# A helical minibinder against a Chitinophaga DUF1795 protein

The starting design was a 70-residue, three-helix minibinder, its second helix lying across the strands of a DUF1795 domain-containing protein from Chitinophaga.

Target sequence: MKHLCLLLTTGLFVLAACQNNTKSPKTEQEAFEQAAKSPGINAGAEKFTVTTPEGWQRLDTALNDVKATFLFAPASRDGFRSNINVVTESMRGASLDEYFEKNVAVMGQYMQNFSAGTKSEKEINGGKVKILEYSHSQNGLDMDVTMAVIPKNGIAYVITVTAPKGQRAKYQQQFEEVVKSFTIS

Starting design: QSELDEDDEELLEEILELFKEITQEIKESEIPMPHIVVQMLITFLLSDKKTHEDYENIKNFLEKILEDIE

Predicted starting complex, target first:
Amino acid sequence: MKHLCLLLTTGLFVLAACQNNTKSPKTEQEAFEQAAKSPGINAGAEKFTVTTPEGWQRLDTALNDVKATFLFAPASRDGFRSNINVVTESMRGASLDEYFEKNVAVMGQYMQNFSAGTKSEKEINGGKVKILEYSHSQNGLDMDVTMAVIPKNGIAYVITVTAPKGQRAKYQQQFEEVVKSFTIS
Amino acid sequence: QSELDEDDEELLEEILELFKEITQEIKESEIPMPHIVVQMLITFLLSDKKTHEDYENIKNFLEKILEDIE
């Protein structure tokens, strides 16, 4: 049986389930497969590269016109699978500063208990990257999130690490590793 | 707990249809942030124990996004 334990889209929800026959991948798997078959823009996983941190699992997918890479941390007992995702989207002609501040406003409009924290800038690989630390609530959990926006040719490459409240520092090194590894081919 | 009973399977199908519709509409909207929708969806999917209310809440979020995209 190849790849049963690698049910990539929701496999990490059920990583122990692959071992224990607790997977319920059919509906979720069908959904990701249907989205991947969309005639929209190819995810272009080969247009950029990021490193997968040691011990993490990776999924590259295209969700219609939304290109995404998911990096899943090793499972833990905190009720949430911490992850890094990379999503590609058009900046629609906005500058990095305009795009970034619109992000903050939109998140505040839609996310429950959204709280913007530290905003910073770094130069990474010769380019300006803007970073936001924020928090919000979902599914009865409080989440600590760090988002990096890397602009390139009018496209935003948004790299986001999500962890349960209090665990931001736990994944900071892996997040920084992934951001620094980002390249356009 | 099995998170995918029949009611939750139906809700999941609706959630994914809403997400597909949003990705189509977002091309033409003033909201340039598909990553926010992805962030909310993946956070929902990666939560261990989801209640029926959690399924309803992500569905309502996606419906709100669609309404505001116009």

Along that helix, binder His35, Val38, Gln39 and Ile42 faced the strands, while Leu46 nestled against target Phe72, Phe80, Arg81 and Asn83. The first helix reached target Glu28, Ala31 and Leu63, and the third leaned on target Tyr110.

All structures and binding effects here were computed, not measured. Each variant was made by changing the template, meaning the best binder design up to that point.

## Variant 1

Together, p.Lys20Glu and p.Leu46Ala were predicted to leave binding about unchanged, so the template stayed. Ala46 gave up target Phe72 and Asn83 but kept its backbone hydrogen bond to target Arg81. The binder repositioned and its Ile42 reached Phe72, perhaps compensating. Position 20 remained peripheral.

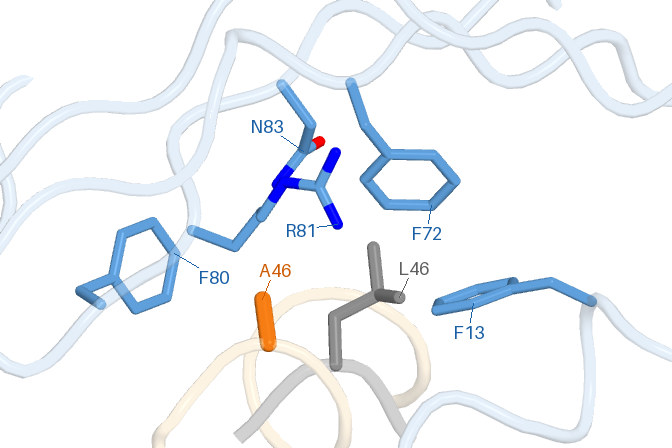
Binder p.Leu46Ala near target Phe72, Phe80, Arg81 and Asn83, with the old side chain gray, the new one orange and target residues blue. In every panel, a dashed line is a polar contact in that particular model; the text follows the consensus of the predictions, so the two can differ.

## Variant 2

The predicted affinity of the p.Phe44Ile and p.Asp68Val variant came out far behind the template's. No reliable placement emerged. Valine could not reproduce Asp68's hydrogen bond to target Tyr110, whereas Phe44 had bonded to target Asn139 through its backbone. Neither change could be blamed separately.

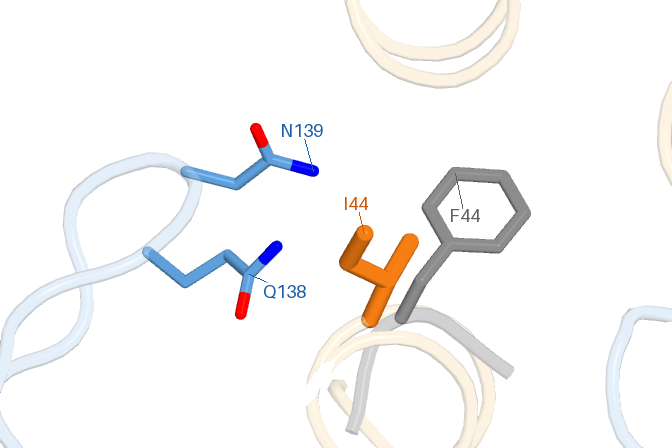
Binder p.Phe44Ile beside target Gln138 and Asn139.

## Variant 3

Swapping in p.Glu30Ile and p.Lys64Glu left an about equally good predicted binder, and neither was kept. Position 30 only grazed target Arg92, and position 64 rested against target Tyr110 with either charge. The binder settled differently, its Leu16 and Leu41 gaining target Phe32 while its Asp68 lost packing against Tyr110.

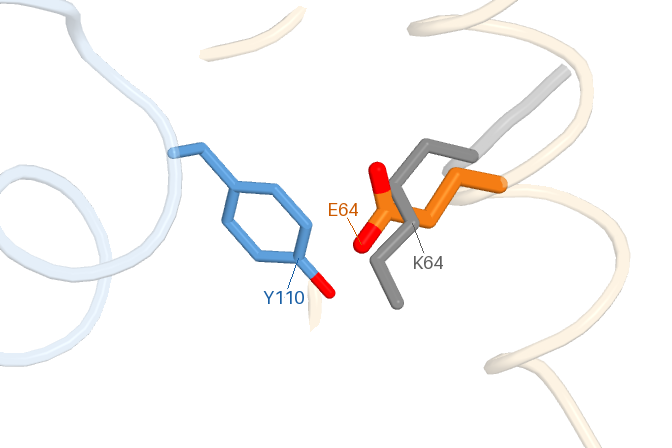
Binder p.Lys64Glu beside target Tyr110.

## Variant 4

The p.Thr23Met and p.Ile36Val variant was a better predicted binder and became the template. Met23 surrendered threonine's hydrogen bond to target Asn64 but still met target Val66. The shorter Val36 kept target Val106 and released Met107. Meanwhile, binder Lys20, Ile31 and Met33 gained target Ala35, Val106 and Glu89, respectively. Since both changed sites lost contacts, the benefit may have come from better seating of the surrounding residues.

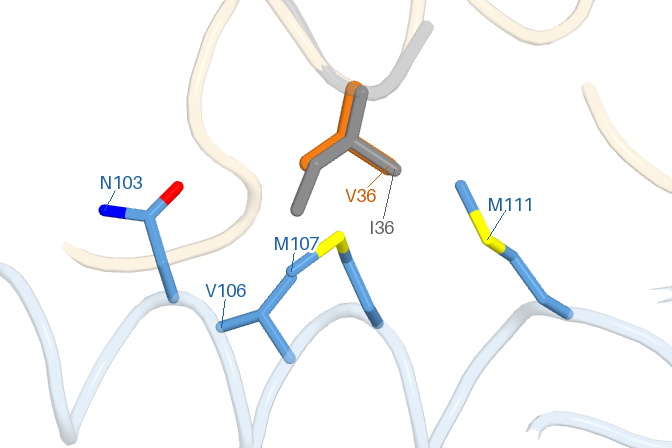
Binder p.Ile36Val among target Asn103, Val106, Met107 and Met111.

## Variant 5

With p.Lys27Glu and p.Val38Thr in place, the modelled binder underperformed the template. Lys27 had formed a salt bridge with target Asp65; glutamate put a like charge there and kept only the backbone bond to target Arg92. The more polar Thr38 held target Val87 but lost Phe70. Either loss could have mattered, and the first helix also slipped from target Leu63 and Val66.

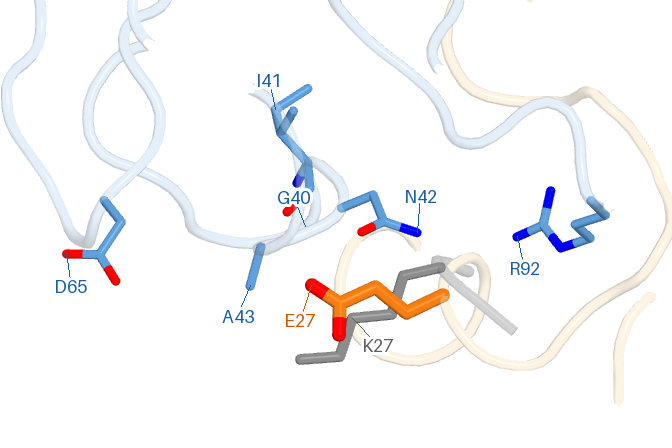
Binder p.Lys27Glu near target Asp65 and Arg92.

## Variant 6

The p.Lys27Asp, p.His35Lys and p.Asp54Gln variant was dropped, with far weaker predicted binding. Asp27 lost the salt bridge to target Asp65 and the bond to Arg92. Lys35 traded histidine's hydrogen bonds to target Glu89 and Asn103 for others to Tyr134 and Thr160. That placed a charge among target Met107, Met147 and Val158, a plausibly costly setting. Gln54's new bond to the backbone of target Asn139 did not rescue the combination.

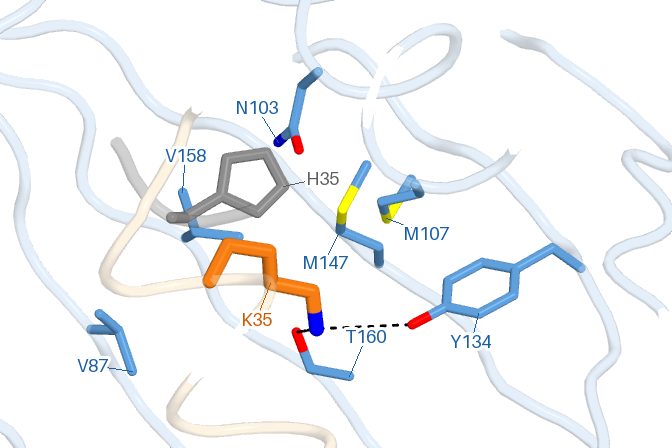
Binder p.His35Lys among target Asn103, Met107, Tyr134, Met147, Val158 and Thr160.

## Variant 7

Combining p.His35Leu and p.Lys50Tyr greatly weakened predicted binding. Leu35 touched target Asn103, Met147 and Val158 but made neither of histidine's hydrogen bonds. Tyr50 forfeited lysine's salt bridge to target Glu28, and the binder moved. Taken with the lysine variant, this suggested that the partly polar pocket suited histidine's compact, hydrogen-bonding ring, though other changes accompanied both replacements.

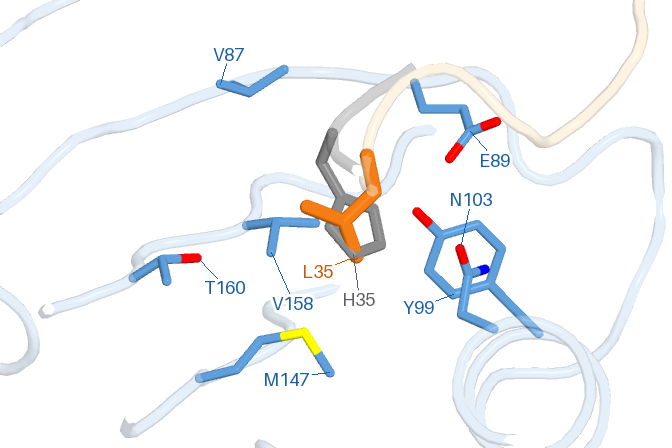
Binder p.His35Leu among target Val87, Glu89, Asn103, Met147 and Val158.

## Variant 8

For the p.Ser29Asn and p.Phe44Glu variant, computed affinity fell far behind the template's, and no dependable arrangement was found. Ser29 and Phe44 had bonded to target Arg92 and Asn139, respectively, through their backbones, so the contacts offered little explanation. Local conformation or the binder's own packing may have suffered.

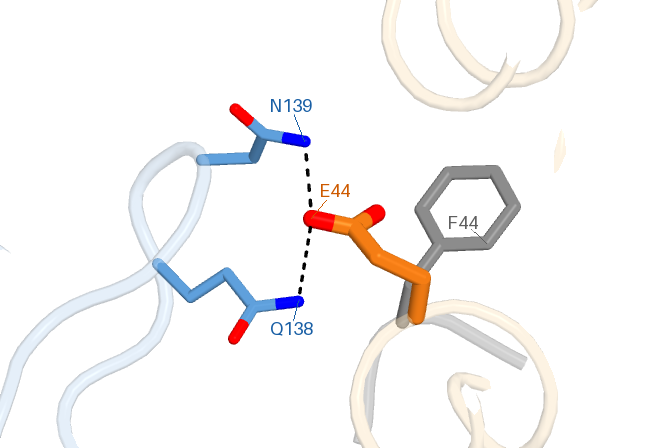
Binder p.Phe44Glu beside target Gln138 and Asn139.

## Variant 9

Introducing p.Pro32Tyr, p.Met33Asn and p.Phe44Gln gave a weaker predicted binder than the template. Tyr32 still met target Tyr110. Asn33 hydrogen-bonded to target Glu89 but abandoned methionine's contacts with Tyr99 and Lys102. Gln44 lay against target Gln138 and Asn139 without the former backbone bond. Binder Lys27 also lost its salt bridge, so the new polar contacts may have displaced more useful ones.

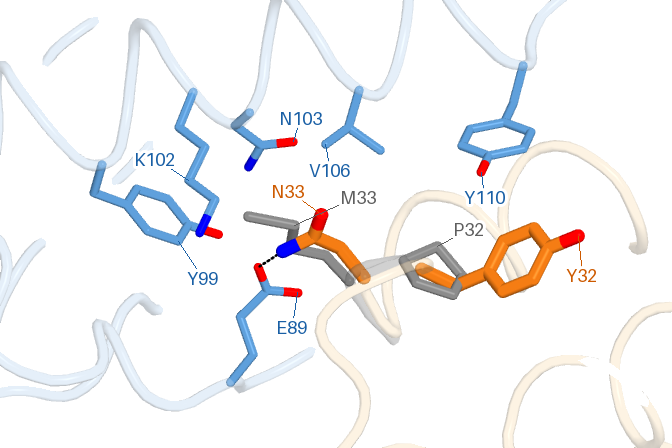
Binder p.Met33Asn and p.Pro32Tyr near target Glu89, Tyr99, Lys102 and Tyr110.

## Variant 10

The p.Phe44Ile and p.Leu45Ala variant was a far worse predicted binder than the template. Ile44 lost the bond to target Asn139, and Ala45 no longer reached target Phe32. Farther along the helix, binder His35 lost its backbone bond to target Glu89. Stripping hydrophobic bulk from this end may have unsettled the whole helix.

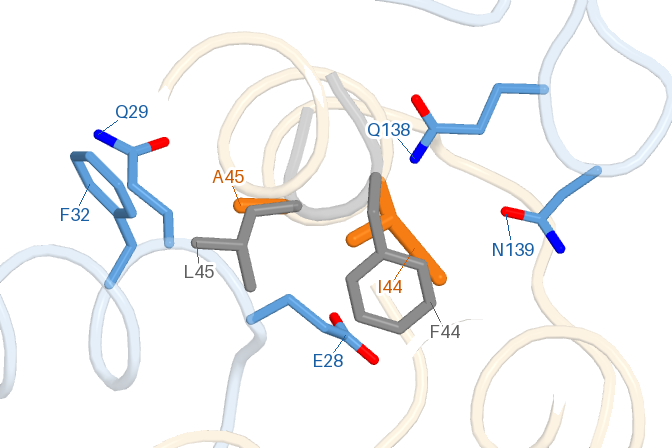
Binder p.Leu45Ala and p.Phe44Ile near target Glu28, Gln29, Phe32, Gln138 and Asn139.

## Variant 11

With p.Leu12Tyr, p.Ile31Arg and p.Pro32Val in place, the modelled binder roughly matched the template, which was retained. Tyr12 exchanged target Glu28 and Ala31 for Gly11, Arg31 only brushed target Val106, and Val32 kept target Tyr110. Binder Lys50 lost its salt bridge to target Glu28 with no evident overall penalty, suggesting that this pairing was dispensable.

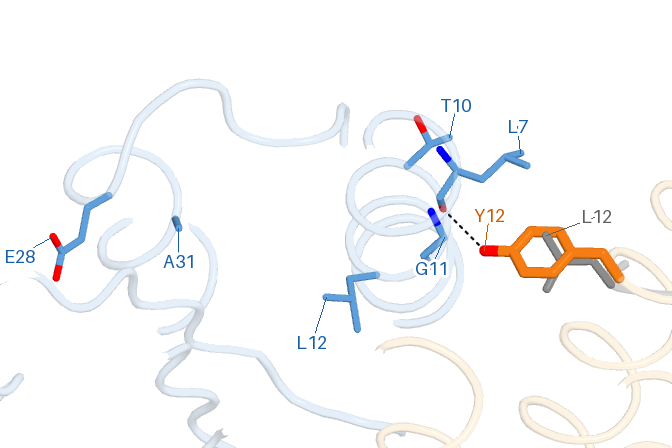
Binder p.Leu12Tyr near target Gly11, Glu28 and Ala31.

## Variant 12

The p.Glu3Phe, p.Ile26Phe and p.Leu46Pro variant was set aside, its predicted binding far poorer. Position 3 made no lasting target contact either way. Phe26 lost the backbone bond to target Arg92, as did binder Lys27 and Ser29 when the binder moved. Pro46 lost leucine's packing and the backbone bond to target Arg81. Proline lacks an amide hydrogen and distorts helices, which may explain why this variant fared worse than the alanine one.

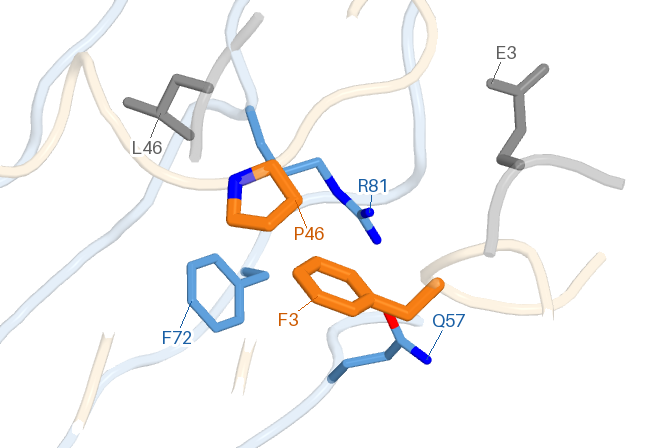
Binder p.Leu46Pro and p.Glu3Phe, with the old binder laid onto the new pose and target Gln57, Phe72 and Arg81 drawn.

## Variant 13

Together, p.Ile42Leu, p.Phe44Leu and p.Phe61Gln left predicted binding essentially unchanged, and the template stood. Leu42 preserved contact with target Phe32 and Phe70 and added Asn85. Leu44 lost the bond to target Asn139, and Gln61 drew back from target Tyr110. Neither phenylalanine therefore seemed indispensable, although gains such as binder Val36 reaching target Met111 may have masked a cost.

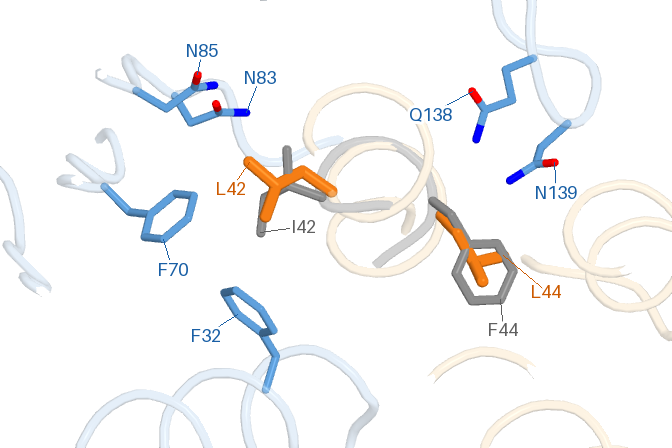
Binder p.Ile42Leu and p.Phe44Leu near target Phe32, Phe70, Asn85 and Asn139.

## Variant 14

The predicted affinity of the p.Phe44Leu, p.Leu46Asn and p.Asp68Asn variant came out far below the template's. Leu44 again lost the bond to target Asn139, while Asn68 still bonded to target Tyr110. Asn46 kept most of leucine's contacts but set a polar amide against target Phe72 and Phe80, a possible penalty that alanine had avoided. Binder His35 and Gln39 also lost bonds to target Glu89 and Asn85, respectively.

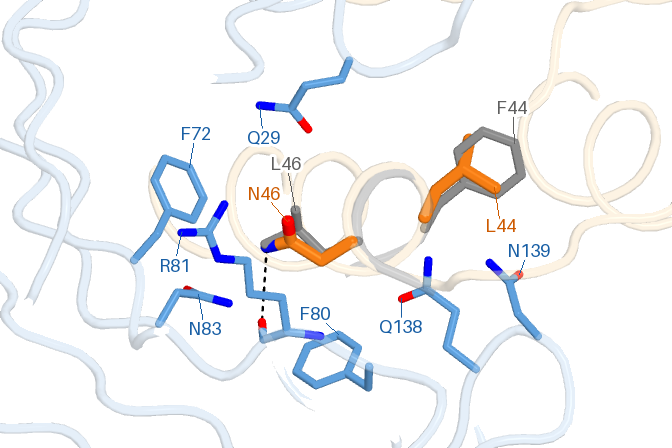
Binder p.Leu46Asn and p.Phe44Leu near target Phe72, Phe80, Arg81 and Asn139.

## Variant 15

Swapping in p.Glu9Ile and p.Phe19Ala produced a weaker predicted binder than the template. Position 9 stayed clear of the target. Phe19 had spanned target Phe32 and Leu63, and alanine reached neither; binder Ile42 also lost Phe32. Removing the ring from this hydrophobic cluster was the likelier cause, even though binder Met23 picked up Leu63.

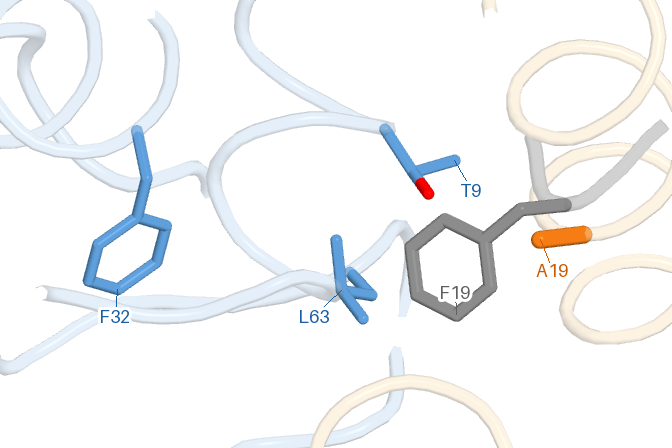
Binder p.Phe19Ala near target Phe32 and Leu63.

## Variant 16

The p.Gln39Asn, p.Met40Ser and p.Leu46Trp variant was a better predicted binder and replaced the template. Asn39 kept the hydrogen bond to target Asn85 and switched from Thr162 to Thr160. Ser40 retained the backbone bond to target Gln138, while binder Val36 took over methionine's contact with target Met111. Trp46 kept target Phe72 and Arg81, trading Phe80 and Asn83 for Gln29 and Phe32. Its broad ring plausibly tied the target's helix and strand surfaces together, though the three changes shared the result.

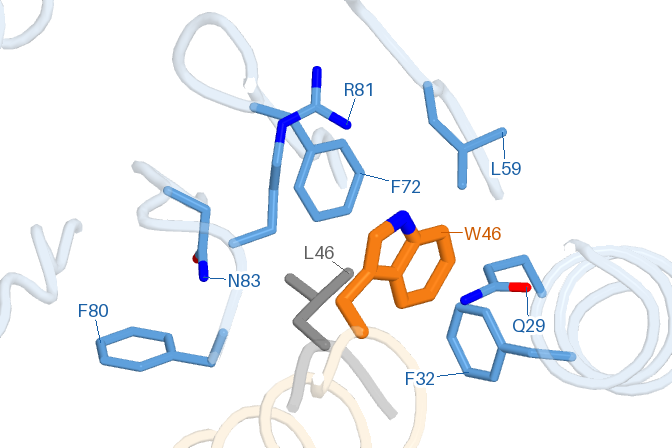
Binder p.Leu46Trp among target Gln29, Phe32, Phe72, Phe80, Arg81 and Asn83.

## Variant 17

With p.Pro32Leu and p.Trp46Ser in place, the modelled binder underperformed the new template. Leu32 added target Val106 to its Tyr110 contact. Ser46 kept the backbone bond to target Arg81 and gained Phe80 and a hydrogen bond to Asn83, but lost Gln29, Phe32 and Phe72. Binder Ile42 also left Phe72. This supported a role for the large ring, without excluding a cost from replacing proline.

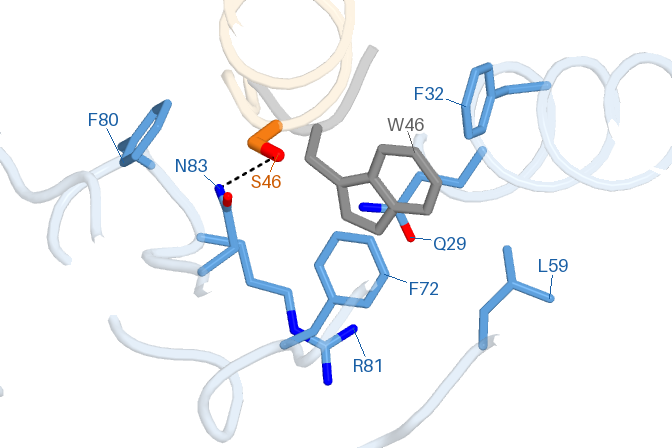
Binder p.Trp46Ser among target Gln29, Phe32, Phe72, Phe80, Arg81 and Asn83.

## The final design

Variant 16 was the best overall, carrying p.Thr23Met, p.Ile36Val, p.Gln39Asn, p.Met40Ser and p.Leu46Trp. Its predicted binding was far better than the starting design's, with a confidently modelled interface.

Final design: QSELDEDDEELLEEILELFKEIMQEIKESEIPMPHVVVNSLITFLWSDKKTHEDYENIKNFLEKILEDIE

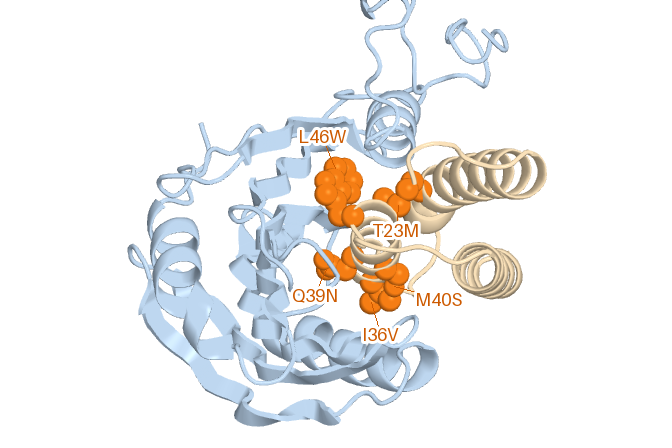
The whole final complex, with the target pale blue, the binder pale orange and side chains differing from the start as orange spheres.

## What this target wants

The predictions favored a helix along the target's strands, with a hydrophobic cluster over target Phe32, Phe70 and Phe72. Binder Phe19, Val38, Ile42, Leu45 and Trp46 supplied it, and leucine appeared acceptable at 42. Position 46 did best with tryptophan and an intact backbone bond to target Arg81, although alanine had been tolerated in place of leucine.

The favored polar anchors were binder His35 against target Asn103, Asn39 bonding to target Asn85 and Thr160, and a positive Lys27 opposite target Asp65. The binder's backbone at 26, 27 and 29 held target Arg92. The smaller Val36 and Ser40 were well accommodated, while binder positions 12, 30, 31, 61 and 64 appeared permissive.

The predictions discouraged acids at binder position 27, replacing His35, alanine at 19 or 45, and proline or polar residues at 46. Keeping Phe44 and Asp68 looked prudent, since only one variant altering Phe44 held level and none altering Asp68 did. Because every variant combined changes, these preferences remained inferences about individual positions.